Biochemist: A phenylalanine sits among prolines on a helix of our target, an MTH865 family protein from Haloarchaeobius.

The target sequence is: MDDDAVERELRAQLTAALESAEYPVADPFDLVPAIPGGPQTRFEVGEERYSAMELAVRLADYQSFPYESVDEVVDDVIAAMREEGLL

The starting nanobody is: QVQLVESGGGSVQPGESLRLSCQASGRFDWLYSMAWYRQAPGKQRELVARIDFEDSTDYGDSAWGRFTISRDNTRNTVYLQMTSLNVEDTAVYYCNGRVVFFSRRGGALDYWGRGTQVTVSS

Co-folded model of the target and the binder:
């Protein structure tokens, strides 16, 4: 699976997980706990797999609230994962 | 958004045992850790024991060798088993829950219960 396909599939997974929040979101507690599958939700990144809890902990310092839409959140998560070497 | 309720406190004699319980409700499945702190009159609140989401434990000096923290398989209740109690263990014991996905100066948010009194006297 090439890098563009990995990111495209991850973006779809993140969107599905984060679209349930009520936008605009000004507070992480109104975003992260809204994930329907909870902290054990899995995100596939190539051959690697991360839980929502693992990503929440690793990416805690990359947040840029408020977010007006799910697309803004997902863009930031993707960028943060690249900075952390997870993508 | 997390509620913590302590129970199991009471009055005991030196040398006896007590088990404290802390039940979490609300969005407790996102707690990174749960812990017991205590505060005796005129003293600062101090860590007694902590357990994180991977079941790693950490104990304060006051608990060394006498107290054990554990978690229910359902992950909504944490216990403090106290043995060999002495008068210096008299305090209000507080349950703490910590969430770490906040970017609020230090990256954590703590929730506290109202506390349960433990009194050790002859």

Numbering runs sequentially along each chain, without an antibody scheme. Where do they meet?

Structural biologist: Around that phenylalanine, target F29, and the helix carrying target M53. Every structure and binding outcome here is a computed prediction, not a measurement. Each mutant is made from the template, the best design so far, and replaces it only by improving on it.

Biochemist: Binder R27 contacts target F29 and hydrogen-bonds to its backbone, while binder F102 rests on target P28 and F29. Which way do R27Y and F102P push binding?

Structural biologist: Upward, in the prediction, so this becomes the template. Binder Y27 spans target F29 and P33, binder P102 only grazes the surface, and binder S103 gains a hydrogen bond to target D27. The tyrosine may suit this nonpolar patch while proline reshapes CDR3, but their effects are inseparable.

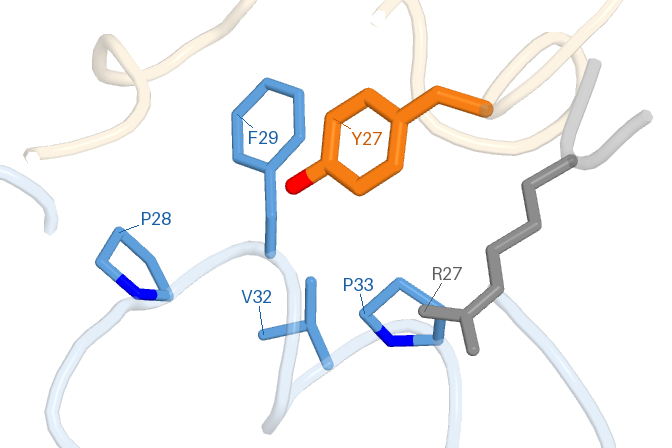
R27Y, with the old side chain gray, the new one orange, and target P28, F29, V32 and P33 blue. These views use one predicted model apiece and draw its polar contacts as dashes; the text counts only contacts that most of the models share.

Biochemist: Binder Y27 covers that patch, and binder R104 hydrogen-bonds with target A26 and D27. Any penalty from Y27F with R104F?

Structural biologist: Yes, a predicted penalty. Binder F27 keeps both contacts, but F104 merely brushes target Q63, and binder R105 loses its salt bridge to target D27. The lost polar contacts are the likelier cause.

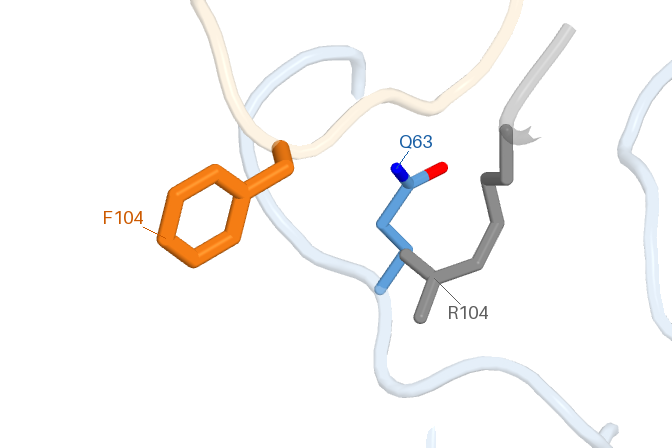
R104F near target Q63, with the old binder laid onto the new pose.

Biochemist: Binder F53 touches target M53, and binder V100 touches target V57. Does the F53Y, V100P mutant outperform the template?

Structural biologist: It is predicted to, and both mutations carry forward. Binder Y53 stays on target M53, binder P100 adds target A56, and binder F101 shifts back onto target F29 and P33. Proline may steady the loop, though the new hydroxyl could also contribute.

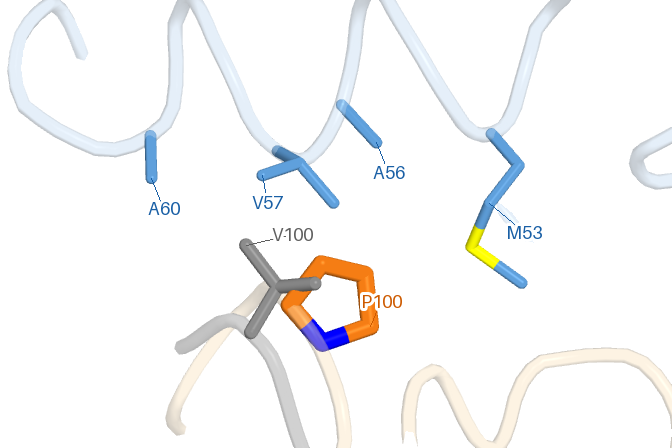
V100P beside target M53, A56, V57 and A60.

Biochemist: Binder Y53 lies against target M53, and binder R105 now skims target D27. Would you expect Y53K with R105H to help?

Structural biologist: No, they should hinder engagement severely. No reliable binding arrangement emerges, so there are no new contacts to interpret. Lysine may be a poor substitute for a ring against methionine.

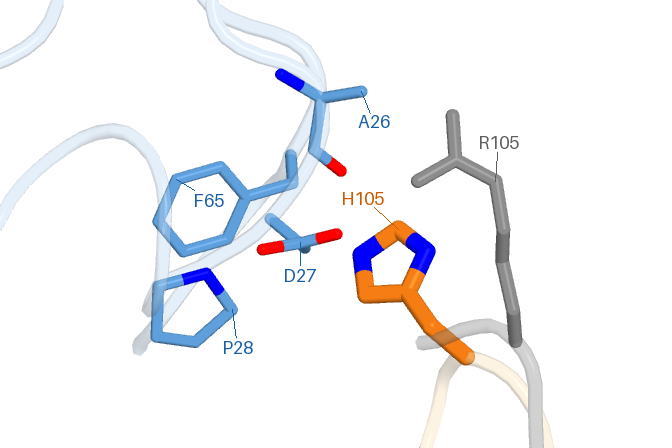
R105H near target A26, D27, P28 and F65.

Biochemist: Binder W30 nestles among target V32, P33, I35, G38, P39, A52 and M53. Binder R104 hydrogen-bonds with target D27 and F65. Where do W30K and R104V send binding?

Structural biologist: Far downward, as modelled, with the nanobody's placement uncertain. A charge in that nonpolar hollow is probably costly, and valine cannot make arginine's side-chain hydrogen bonds.

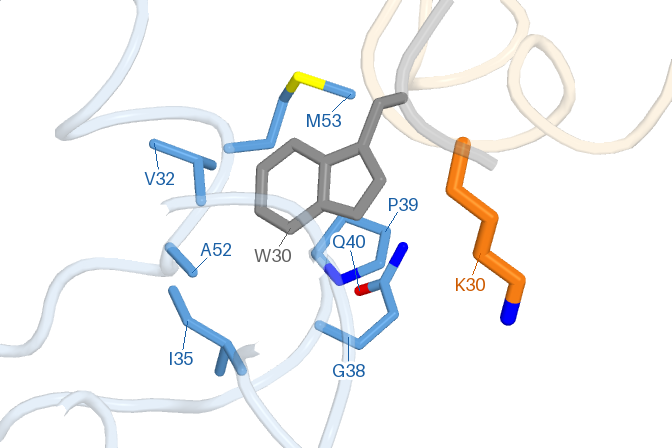
W30K laid onto the earlier pose, among target V32, I35, P39, A52 and M53.

Biochemist: Binder Y27 and F101 share target F29 and P33, with F101 also reaching target P28 and V32. Any cost to Y27W with F101W?

Structural biologist: None predicted, and no bonus either, so the template stays. Both tryptophans keep the same partners, suggesting room for larger rings but no net reward.

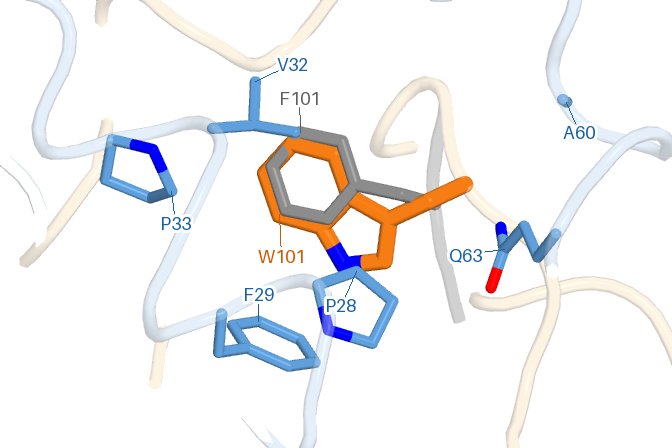
F101W beside target P28, F29, V32 and P33.

Biochemist: Binder Y32 touches target M53 and V57, and binder F101 occupies its nonpolar patch. Is it fair to say Y32W with F101L beats the template?

Structural biologist: No, it is predicted to fall far short. Binder W32 keeps its partners, but L101 loses target F29 and P33, and binder S103 and R104 lose hydrogen bonds. Leucine may lack the breadth to hold CDR3 in place.

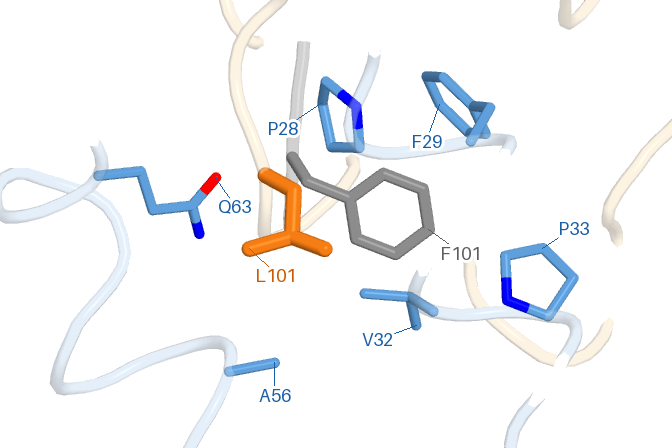
F101L beside target P28, F29, V32 and P33.

Biochemist: Binder P100 sits on target A56 and V57, with binder F101 on the neighboring patch. Should P100K with F101I help?

Structural biologist: No, I expect a large loss, and the model cannot place the nanobody with confidence. Removing both proline's rigidity and the aromatic ring may unseat the loop.

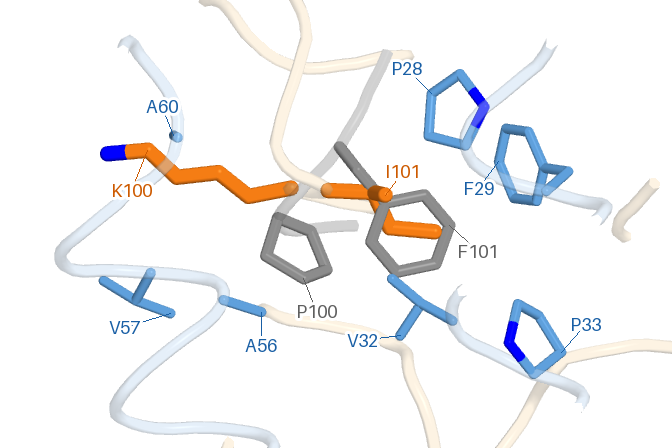
P100K and F101I near target P28, F29, A56 and V57.

Biochemist: Binder D29 contacts target P39, and binder Y53 contacts target M53. In which direction do D29I and Y53F move binding?

Structural biologist: Steeply downward in the prediction, leaving no trustworthy complex. Earlier designs accommodate binder F53, so I suspect D29I, perhaps because aspartate helps shape CDR1.

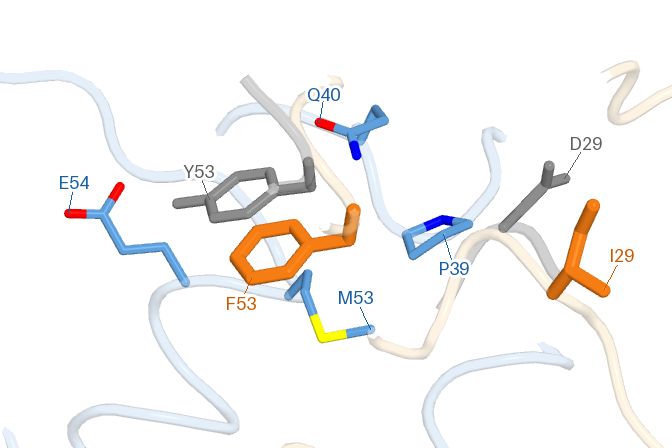
D29I and Y53F near target P39, Q40, M53 and E54.

Biochemist: Binder W30 fills its hollow, and binder Y32 spans target M53 and V57. Any penalty from W30V with Y32I?

Structural biologist: A heavy predicted one, with no dependable geometry. These smaller, branched side chains probably cannot cover what the rings do.

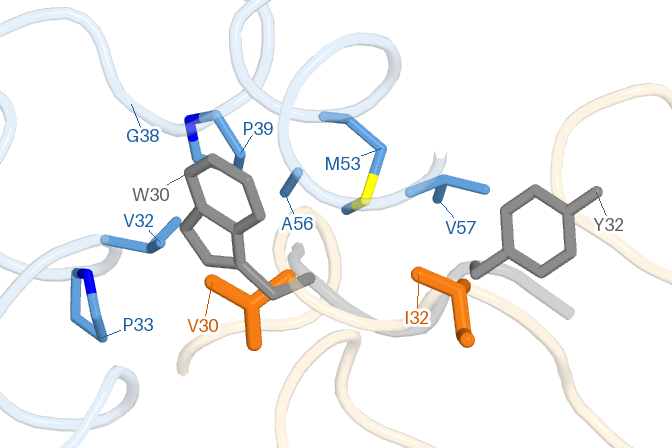
W30V and Y32I near target V32, P39, M53 and V57.

Biochemist: Binder W30 and Y53 both touch target M53. Does W30L with Y53V outperform the template?

Structural biologist: No, computed binding is far poorer, and the orientation is unresolved. Both replacements are hydrophobic, so size and shape seem to matter too.

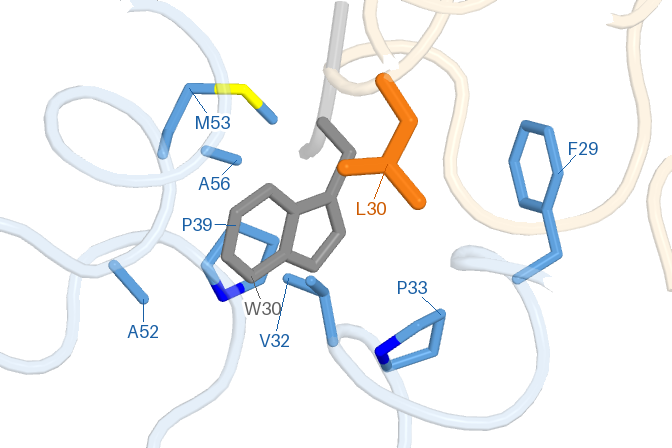
W30L among target V32, P33, P39, A52 and M53.

Biochemist: With binder Y32 on target M53 and V57, and binder F101 on the target F29 patch, would Y32S and F101V aid engagement?

Structural biologist: No, they should greatly weaken it. Binder S32 hardly reaches its partners, V101 loses target V32 and P33, and binder S103 and R104 lose hydrogen bonds. New contacts from binder P102 and G107 apparently cannot compensate.

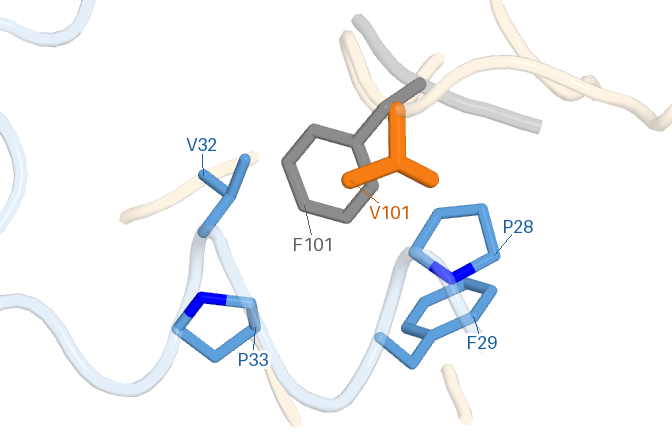
F101V beside target P28, F29, V32 and P33.

Biochemist: Binder D29 meets target P39, and binder F101's patch includes target P33. Which way does binding go with D29N and F101Y?

Structural biologist: Downward, as predicted. Binder N29 keeps target P39, while binder Y101 trades target P33 for A56. Those contacts don't explain the decline.

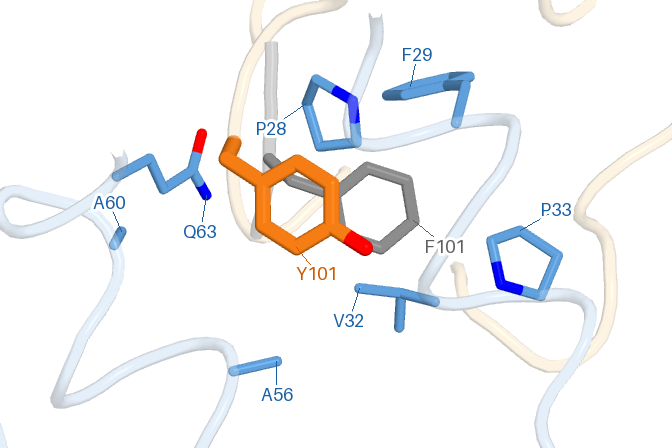
F101Y beside target F29, V32, P33 and A56.

Biochemist: Binder P100 touches target A56 and V57, and binder R104 holds target D27 and F65. Is there a price for P100S with R104Y?

Structural biologist: A large one in the model. Binder S100 loses target V57, Y104 only brushes target D27 and P28, and binder S103 loses its hydrogen bond. A looser loop with fewer polar anchors seems plausible.

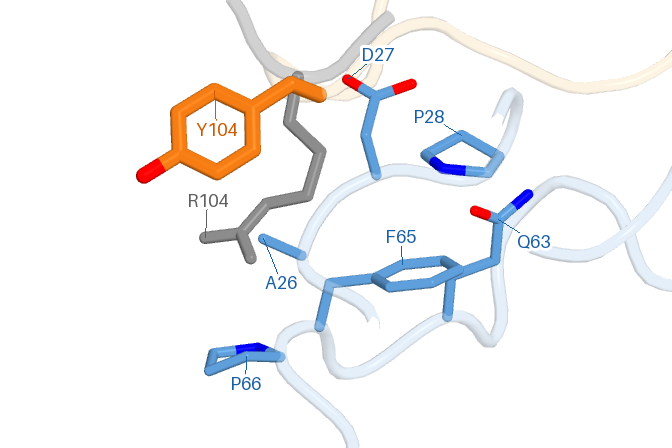
R104Y near target D27, P28, Q63 and F65.

Biochemist: Binder L31 grazes target M53, and binder P100 sits along the same helix. Does L31M with P100D beat the template?

Structural biologist: No, predicted binding drops sharply, without a credible arrangement. Aspartate against target A56 and V57 probably sheds water with no charged partner in return.

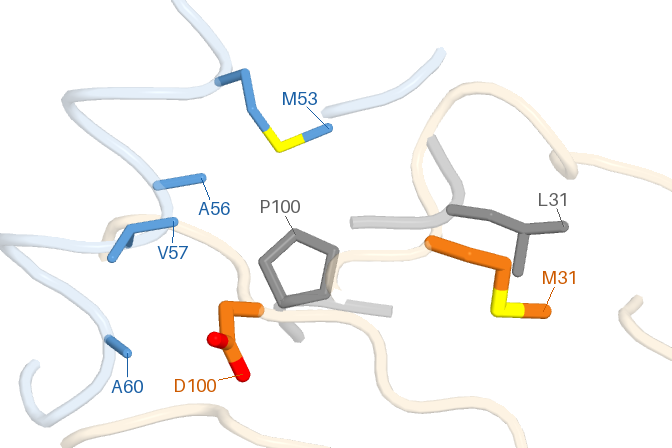
L31M and P100D near target M53, A56, V57 and A60.

Biochemist: Binder F101 contacts target P28, F29, V32 and P33, while binder L109 has no lasting contact. Would you expect F101Y with L109F to help?

Structural biologist: Yes, they should, and both join the template. Binder Y101 again trades target P33 for A56, binder P100 gains target M53, and binder R105 settles against target D27. Binder F109 still makes no consistent contact, so any effect is probably indirect. Since F101Y fares worse alongside D29N, tyrosine alone cannot take the credit.

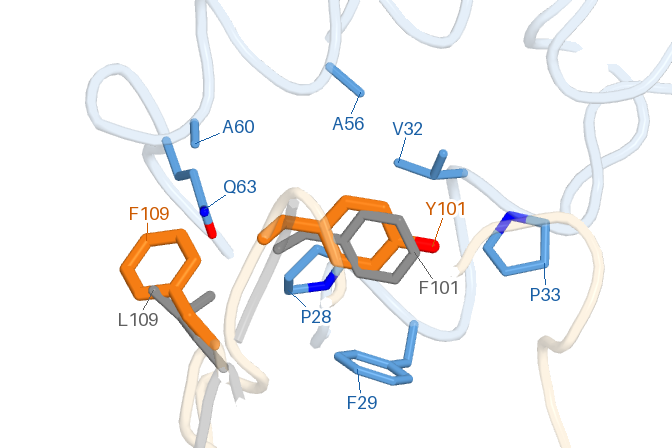
F101Y and L109F, shown with target P28, F29, V32 and A56.

Biochemist: Binder D29 touches target P39, and binder R105 now forms salt bridges with target D27 and D30. Where do D29E and R105S push binding?

Structural biologist: Downward, by prediction. Binder E29 retains its contact, but S105 scarcely reaches target D27. The missing salt bridges are the likely reason.

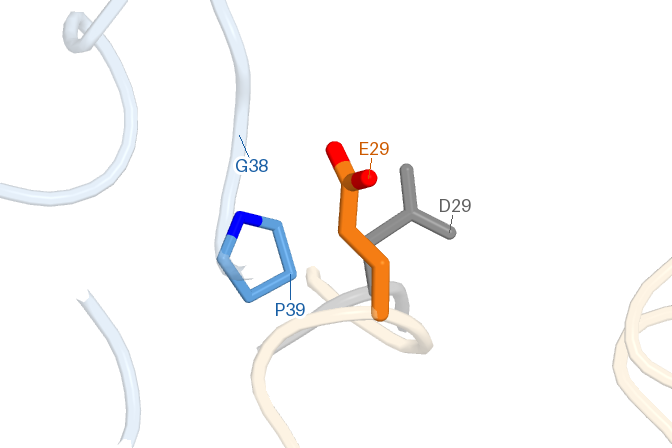
D29E beside target G38 and P39.

Biochemist: Which design comes out best overall?

Structural biologist: The one carrying R27Y, F53Y, V100P, F101Y, F102P and L109F. It is predicted to bind far better than the start, with moderate confidence in its interface.

Its sequence is: QVQLVESGGGSVQPGESLRLSCQASGYFDWLYSMAWYRQAPGKQRELVARIDYEDSTDYGDSAWGRFTISRDNTRNTVYLQMTSLNVEDTAVYYCNGRVPYPSRRGGAFDYWGRGTQVTVSS

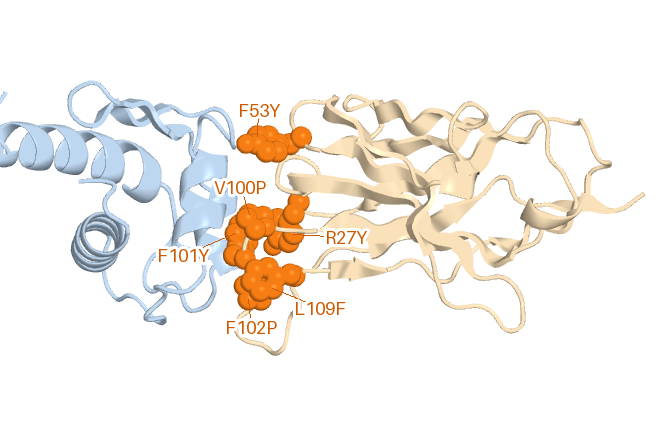
The final complex, with the target pale blue, the binder pale orange and side chains changed from the start as orange spheres.

Biochemist: So what does this target want from a binder?

Structural biologist: The predictions favor aromatic rings over its nonpolar surface: binder W30 in the hollow, rings at binder 27 and 101 around target F29, and binder Y32 and Y53 against target M53. They also favor prolines at binder 100 and 102, retaining binder D29, and binder S103, R104 and R105 along the acidic edge around target D27.

Avoid trading the rings at binder 30, 32, 53 or 101 for smaller side chains, putting charges against the nonpolar patches, or removing those arginines. Because the mutations come in pairs, each single-position preference remains an inference.